Student: The target is the Fe-S cluster protector protein from the Terrabacteria group.

Target sequence: MARVTCVRCGTENEGLTAPPLGGALGREIVARVCVDCWVAWRDESFRLINHLGLKPADPSDRQRLYVILREYLKLPAAAESPSG

Starting binder: HLKLPKSPAAKKKLVKYTKKHTKRNAPHLSNKKKKKLVKYASKQFAEVYFGDDDFEFDEDFDMGDDDDDDYGLIPDEILDAMSEGLDYMISLQ

Folding the sequences together gives this model.
């Protein structure tokens, strides 16, 4: 129901109803990314996990996935505050 | 520092924790999807924290409730890391 001006696609679209992840990253996603772009990330993350042999249970691999997530969704590389 | 000695008892508690976390934090998934997630996550956690790449589930594995909260063979920092990994895996569902 919430609308967001999605930072990835640049349009105003339906946003997520709840943060998809915990913590600051989840709050950044729910505030800035539309549901369609989040679904696109889910598809991309499955491809990355399979192609690169990543293990989401491994903290190092998961941090690597978070870096790619931020690049894919056009989120800042670190905590959002105070990006302009 | 985040490695556990190989132990059947510790692996059992790892699976128990993974089941409970998934039930609490992904109630929206079907029972079939929850079962697949728990198997996938538990196998990865066993590899990451025990170095056990041969971890297997019995054919009688189910999502049945193991209602004690005893995770005593697994340090809290590993349980916290498992929770973070599970949250990520749940987010992909």
């Amino acid at each position: 129901m919430a609308r967001v001006t999605c930072v990835r696609c640049g349009t105003e679209n339906e946003g997520l109803t709840a943060p998809p992840l915990g913590g600051a990253l989840g709050r950044e996603i729910v505030a800035r990314v539309c549901v369609d772009c989040w679904v696109a990330w889910r598809d991309e993350s499955f491809r990355l996990i399979n192609h690169l042999g990543l293990k989401p249970a491994d903290p190092s691999d998961r941090q690597r996935l978070y870096v790619i997530l931020r690049e894919y969704l056009k989120l800042p590389a670190a905590a959002e505050s105070p990006s302009g | 520092h985040l490695k556990l000695p190989k132990s059947p008892a510790a692996k059992k508690k790892l699976v128990k924790y993974t089941k409970k976390h998934t039930k609490r934090n992904a109630p929206h998934l079907s029972n079939k999807k929850k079962k697949k997630l728990v198997k996938y996550a538990s196998k990865q956690f066993a590899e990451v924290y025990f170095g056990d790449d041969d971890f297997e589930f019995d054919e009688d594995f189910d999502m049945g409730d193991d209602d004690d909260d005893d995770y005593g063979l697994i340090p809290d920092e590993i349980l916290d890391a498992m929770s973070e990994g599970l949250d990520y895996m749940i987010s992909l569902q």

Tutor: Every structure and every effect on binding here is a computed prediction, with nothing measured.

Student: The first round is Gln44Leu/Glu47Trp, in the binder's second helix. Gln44 hydrogen-bonds to the backbone of target Ala57, Glu47 forms a salt bridge with target Lys55, and both lie against that lysine. Is predicted binding better or worse than for the starting template?

Tutor: Far worse. The variant has no reliable placement on the target. Neither hydrophobic replacement can keep its predecessor's polar interaction, which may explain the drop.

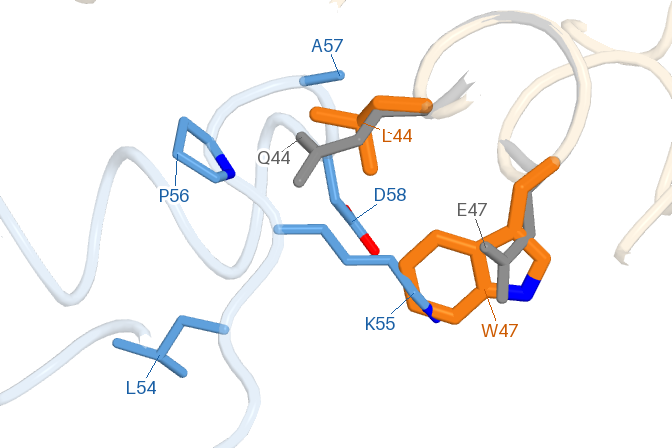
Gln44Leu/Glu47Trp laid onto the starting pose near target Lys55 and Ala57, with old side chains gray, new ones orange and target residues blue. Dashes in these pictures mark polar contacts in a single prediction; a bond that most other predictions lack is treated as absent in the text.

Student: In what direction, if any, would Ala10Ile/Ala81Asp move predicted binding? Ala10, in the first helix, has no lasting target contact, and Ala81, in the third, grazes target Arg62.

Tutor: Upward, so this becomes the template. Asp81 forms a salt bridge with Arg62 and rests against target Pro59, while binder Tyr88 gains a hydrogen bond to target Ser45. Ile10 makes no lasting contact, so Asp81 is the likelier contributor, though the changes aren't separated.

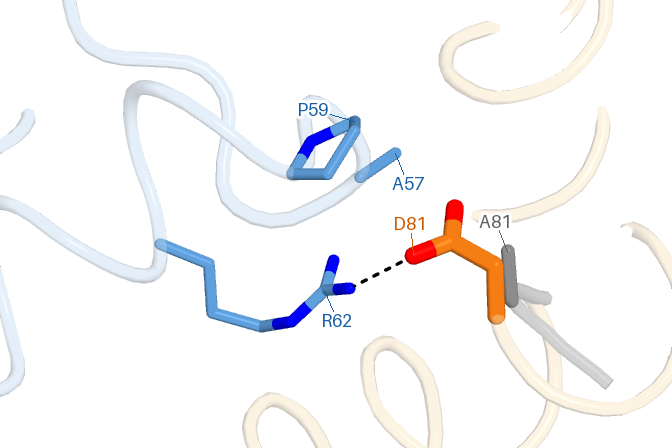
Ala81Asp beside target Ala57, Pro59 and Arg62.

Student: What's Phe45Met/Glu84Thr likely to do to binding? Phe45 leans on target Ala57, and Glu84 pairs with target Arg62 and hydrogen-bonds to target Tyr66.

Tutor: Likely diminish it greatly. Met45 still meets Ala57, but Thr84 only touches Arg62, without the salt bridge or the bond to Tyr66. Binder Tyr88 also loses its bond to Ser45. A short, neutral side chain at 84 is the probable problem.

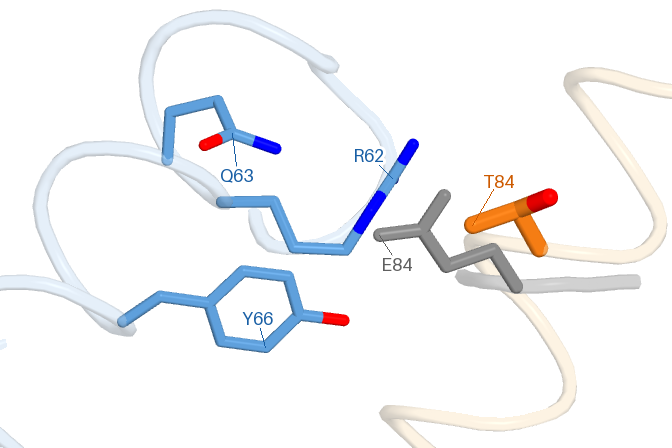
Glu84Thr near target Arg62, Gln63 and Tyr66.

Student: Might Tyr88Phe be expected to bind more poorly? This third-helix tyrosine sits among target Leu21, Trp41, Pro56, Arg62, Leu65 and Tyr66, and hydrogen-bonds to target Ser45.

Tutor: No, it should bind better, and it becomes the template. Phe88 gives up Ser45 and Trp41 but keeps the rest. The pocket is largely hydrophobic, so burying a hydroxyl there may cost more than its hydrogen bond repays.

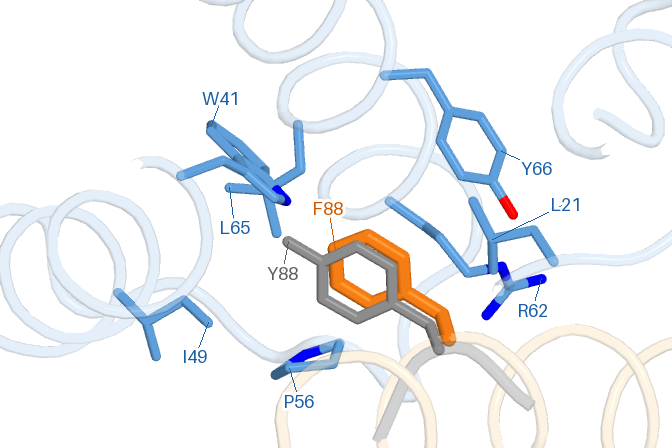
Tyr88Phe among target Leu21, Trp41, Pro56, Arg62, Leu65 and Tyr66.

Student: Tell me whether Gln44Tyr/Glu47Thr/Gly85Asp affects predicted binding. Gln44 and Glu47 hold the target's Lys55–Ala57 loop, and Gly85 just brushes target Pro56 and Arg62.

Tutor: It seems to: binding weakens drastically, and no dependable pose emerges. Losing the polar grip on that loop is a plausible cause, but Asp85 might also crowd the interface.

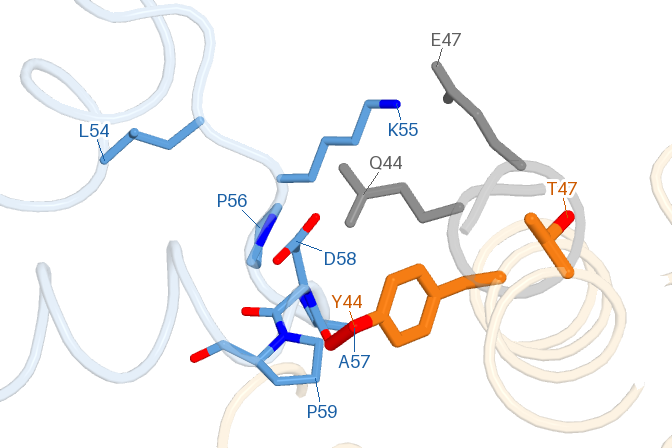
Gln44Tyr/Glu47Thr beside the target loop from Leu54 to Pro59.

Student: True or false: Gly85Ala alone, at that lightly touching spot near target Pro56 and Arg62, would cost some predicted binding.

Tutor: False; binding stays about level, and the template is unchanged. Ala85 settles against Arg62, while binder Asp81 slips off target Pro59. There appears to be room for a methyl group, with little net benefit.

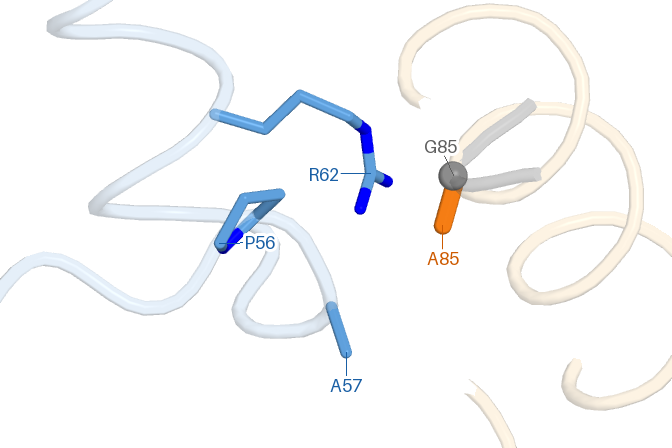
Gly85Ala near target Pro56, Ala57 and Arg62.

Student: Suppose I'm considering ordering Met89Thr/Ser91Val. In the third helix, Met89 covers target Pro56 and Ala57, and Ser91 touches target Leu21. Does it look better or worse than the template?

Tutor: Worse; predicted binding drops steeply. Val91 reaches target Pro20, Leu21, Trp38 and Arg42, but Thr89 hardly meets Pro56 and misses Ala57. Binder Val48 loses Ala57 too, and binder Gln93 loses its backbone bond to Arg42. Uncovering the loop may outweigh the added contacts, and both new residues are beta-branched, which helices tend to dislike.

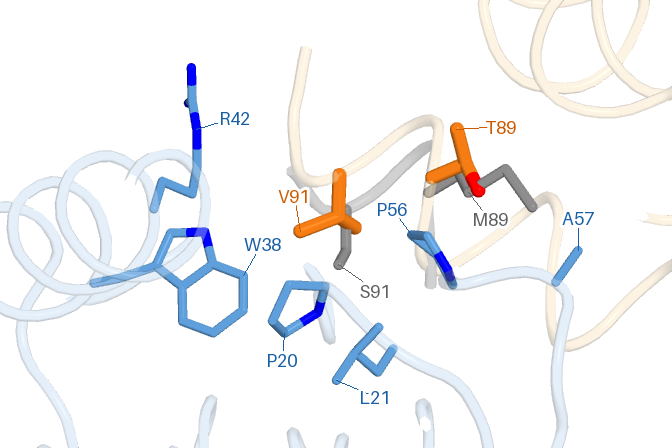
Met89Thr/Ser91Val with target Pro20, Leu21, Trp38, Arg42, Pro56 and Ala57.

Student: Which way, if any, would Leu2Arg/Gln44Asn/Phe88Tyr shift predicted binding? Leu2 skims target Pro59, Gln44 contacts target Lys55 and Ala57, and Phe88 fills the hydrophobic pocket.

Tutor: Far downward. Arg2 has no stable contact, Asn44 keeps the bond to Ala57 but misses Lys55, and Tyr88 misses target Leu21. The binder's Asp81 salt bridge and Glu84 hydrogen bond also disappear. The returning hydroxyl probably hurts, and the shorter amide may add to the loss.

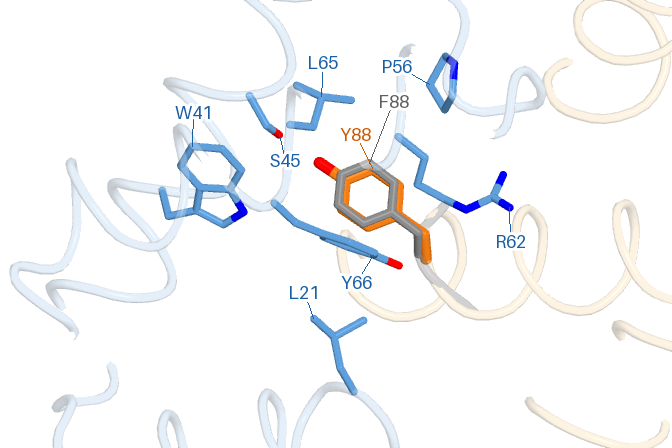
Phe88Tyr among target Leu21, Trp41, Ser45, Pro56, Arg62, Leu65 and Tyr66.

Student: What is Asp81Glu/Asp87Ser/Phe88Tyr likely to do? Asp81 meets target Pro59 and Arg62, Asp87 grazes target Pro20 and Leu21, and Phe88 occupies its pocket.

Tutor: Likely reduce binding. Glu81 keeps Pro59 but loses the salt bridge, so the same charge on a longer arm may not line up. Ser87 only brushes Leu21. Tyr88 keeps phenylalanine's neighbors, though the result again fits a penalty for its hydroxyl.

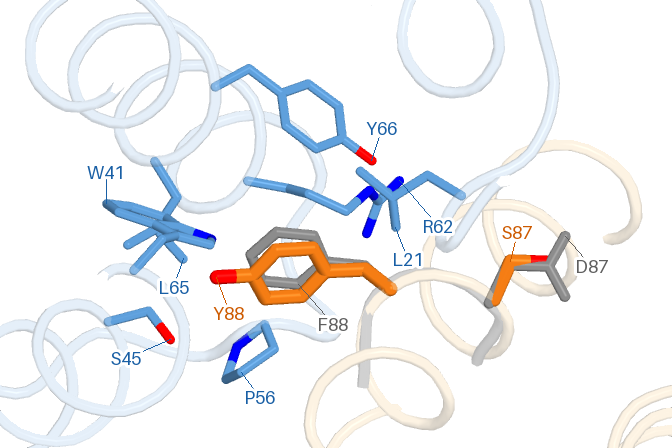
Asp87Ser/Phe88Tyr near target Leu21, Pro56, Arg62, Leu65 and Tyr66.

Student: Should I expect poorer binding from Asp65Glu? This binder loop residue has no regular partner on the target.

Tutor: No, binding should be similar, and the template stays. Glu65 has no partner either, and keeping the charge away from the interface presumably alters little.

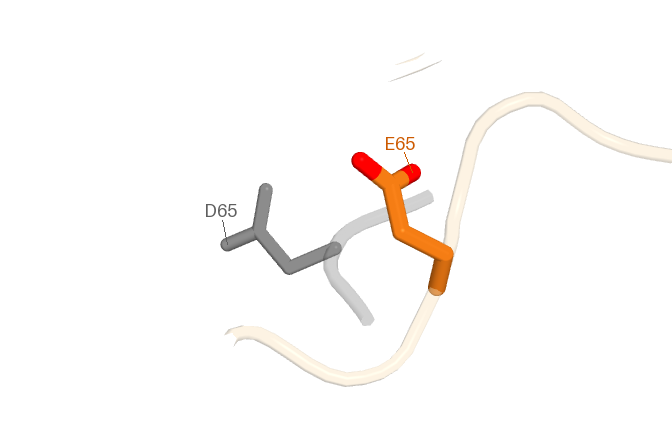
Asp65Glu, with no target residue close enough to draw.

Student: Does Leu2Asp/Phe45Gln/Glu84Ile affect predicted binding? Leu2 skims target Pro59, Phe45 leans on target Ala57, and Glu84 links target Arg62 and Tyr66.

Tutor: It seems to: binding weakens. Asp2 has no lasting contact and Gln45 scarcely reaches Ala57. Ile84 lies against Arg62 but cannot form either polar link. That echoes threonine at 84, although position 45 changes in both rounds and may share the blame.

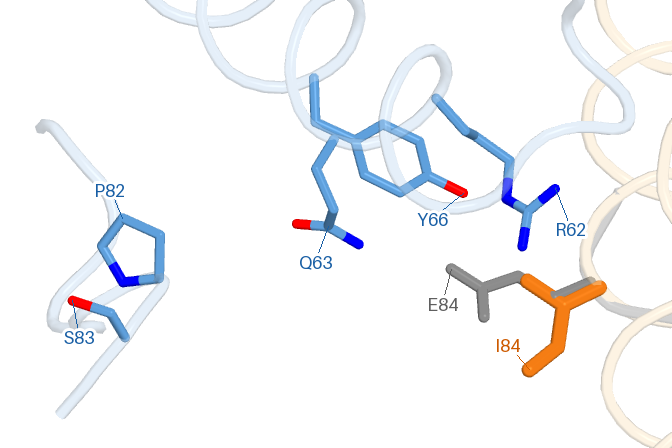
Glu84Ile near target Arg62, Gln63 and Tyr66.

Student: True or false: Asp54Asn/Asp81Asn would lose some predicted binding. Binder Asp54 is in a loop with no persistent contact, while Asp81 touches target Pro59 and pairs with target Arg62.

Tutor: False; binding is about the same, so the template stands. Asn54 stays out of contact. Asn81 keeps Pro59 and hydrogen-bonds to Arg62 and the backbone of target Ala57, although binder Glu84 loses its bond to target Tyr66. Hydrogen bonds can apparently stand in for the charge at 81.

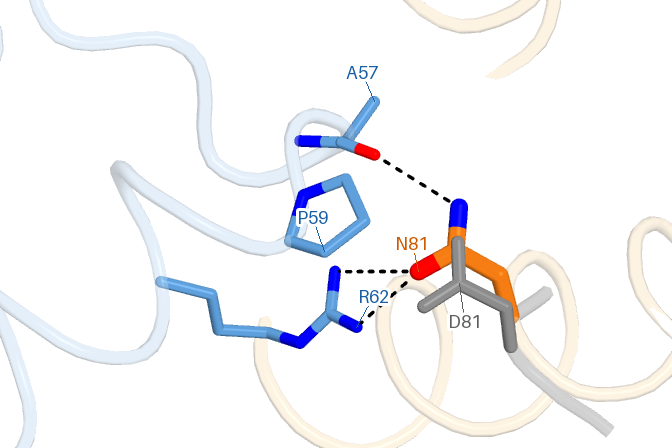
Asp81Asn beside target Ala57, Pro59 and Arg62.

Student: Would Val48Met be predicted to bind better or worse than the template? Val48, in the second helix, rests on target Ala57 and Asp58.

Tutor: Worse. Met48 touches the same residues, and binder Tyr40 now meets target Pro56, but binder Asp81 loses both Pro59 and its salt bridge to Arg62. The longer side chain may nudge the binder out of its seat.

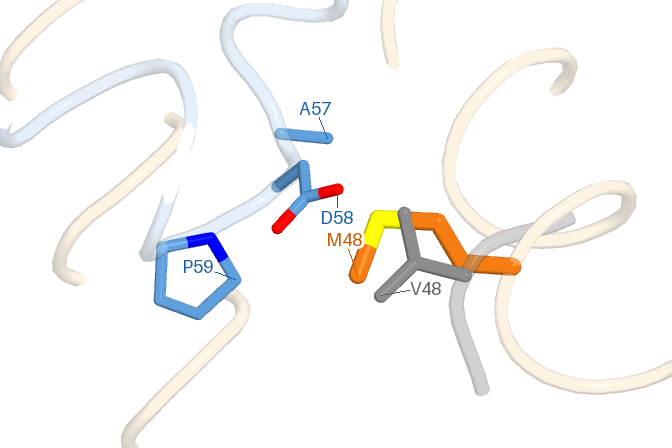
Val48Met against target Ala57, Asp58 and Pro59.

Student: Met89 spans target Pro56 and Ala57. In what direction, if any, would Met89Leu move predicted binding?

Tutor: Downward. Leu89 keeps Pro56 but not Ala57, and binder Val48 loses Ala57 as well, just as with threonine at 89. Leucine is hydrophobic and suits helices, so methionine's reach and flexibility are probably what matter.

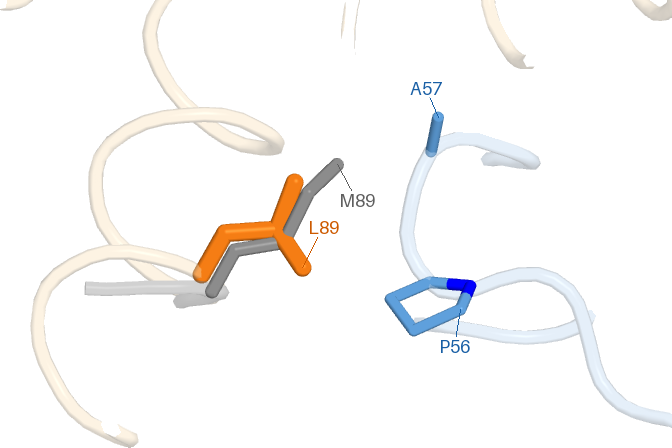
Met89Leu beside target Pro56 and Ala57.

Student: What's Phe88Glu likely to do to binding? The ring contacts target Leu21, Pro56, Arg62, Leu65 and Tyr66.

Tutor: Likely diminish it. Glu88 touches Leu65 and hydrogen-bonds to Tyr66, but abandons the rest and forms no salt bridge with Arg62. Binder Ser91 also comes off Leu21. A carboxylate seems a poor substitute for a ring in such nonpolar surroundings.

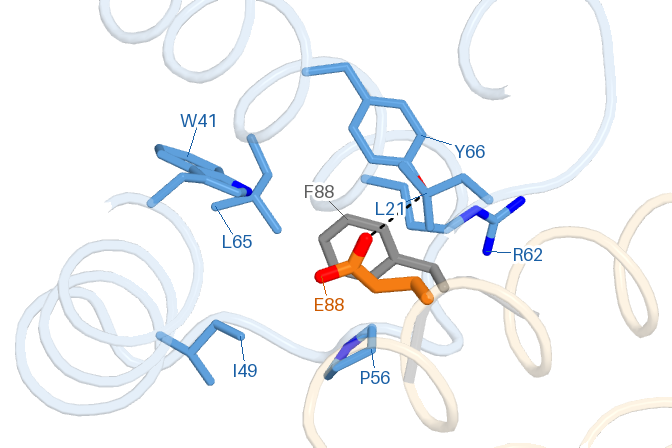
Phe88Glu among target Leu21, Pro56, Arg62, Leu65 and Tyr66.

Student: Might Gln44Lys be expected to bind more poorly? Gln44 lies along target Lys55 and bonds to the backbone of target Ala57.

Tutor: Yes, poorer binding is expected. Lys44 merely grazes Ala57, and the salt bridge from binder Glu47 to Lys55 goes too. A positive charge may repel Lys55 or compete for Glu47. This lone change supports a real role for the glutamine.

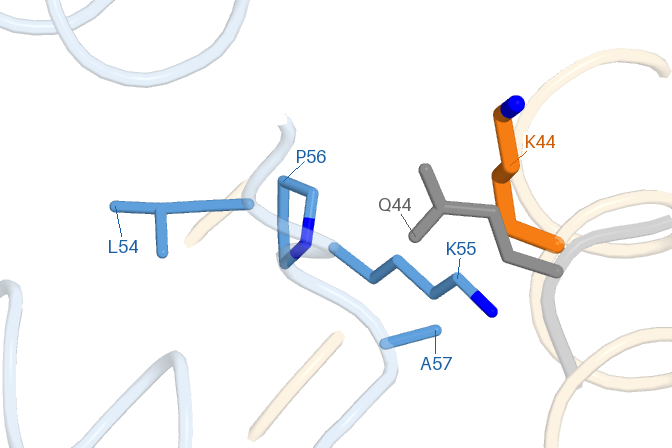
Gln44Lys beside target Leu54, Lys55, Pro56 and Ala57.

Student: Tell me whether Leu2Phe/Phe88Leu/Ser91Glu alters predicted binding. Leu2 skims target Pro59, Phe88 fills the pocket, and Ser91 touches target Leu21.

Tutor: It seems to: binding falls. Phe2 rests on Pro59, and Glu91 gains a hydrogen bond to target Trp38 and a salt bridge to target Arg42. But Leu88 misses target Leu21 and Tyr66, and binder Glu84 and Gln93 lose their hydrogen bonds. An underfilled pocket may outweigh the gains, leaving Glu91's own worth unknown.

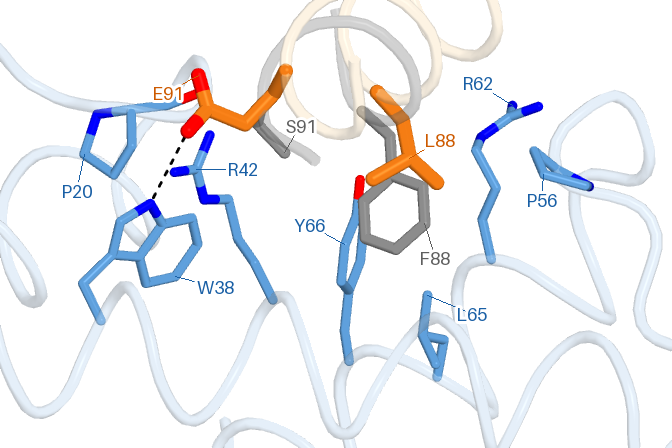
Phe88Leu/Ser91Glu with target Pro20, Trp38, Arg42, Pro56, Arg62, Leu65 and Tyr66.

Student: True or false: Lys36Arg/Phe50Met/Gly85Ala would cost some predicted binding. Lys36 and Phe50, in the second helix, have no sustained target contact, and Gly85 brushes target Pro56 and Arg62.

Tutor: False; it gains binding and becomes the template. Ala85 again meets Arg62 as binder Asp81 leaves Pro59, while Arg36 and Met50 make no lasting contact. Since Gly85Ala alone is neutral, the gain presumably involves the other changes or the combination. The contacts don't explain it.

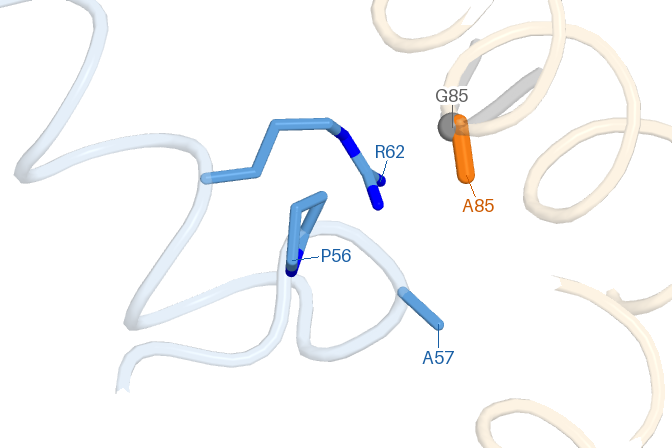
Gly85Ala near target Pro56, Ala57 and Arg62.

Student: Which design is best overall?

Tutor: That one, with a confidently modelled interface and far better predicted binding than the start. It carries Ala10Ile/Lys36Arg/Phe50Met/Ala81Asp/Gly85Ala/Tyr88Phe.

Final binder: HLKLPKSPAIKKKLVKYTKKHTKRNAPHLSNKKKKRLVKYASKQFAEVYMGDDDFEFDEDFDMGDDDDDDYGLIPDEILDDMSEALDFMISLQ

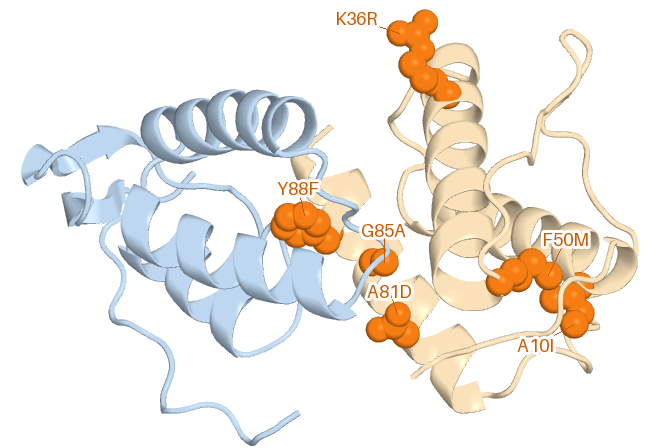
The final complex, with the target pale blue, the binder pale orange and side chains that differ from the start as orange spheres.

Student: So what does this target want from a binder?

Tutor: The predictions favor phenylalanine at binder position 88, in the pocket formed by target Leu21, Pro56, Arg62, Leu65 and Tyr66. Tyrosine and glutamate do less well there, and leucine probably does too.

Around target Arg62, they favor a short polar residue at 81, aspartate or asparagine, with glycine or alanine at 85. Glutamate at 84 also reaches target Tyr66, though it is only ever replaced alongside other changes.

On the target's Lys55–Asp58 loop, they favor Gln44 for its backbone hydrogen bond, compact Val48 and long, flexible Met89. Glu47, paired with Lys55, and Phe45, on Ala57, also look worth keeping, on less direct evidence.

They argue against a positive charge at 44, a longer side chain at 48, a shorter one at 89, and giving up the polar links at 44, 47 and 84. New contacts around binder position 91 don't rescue the variants that weaken this central patch.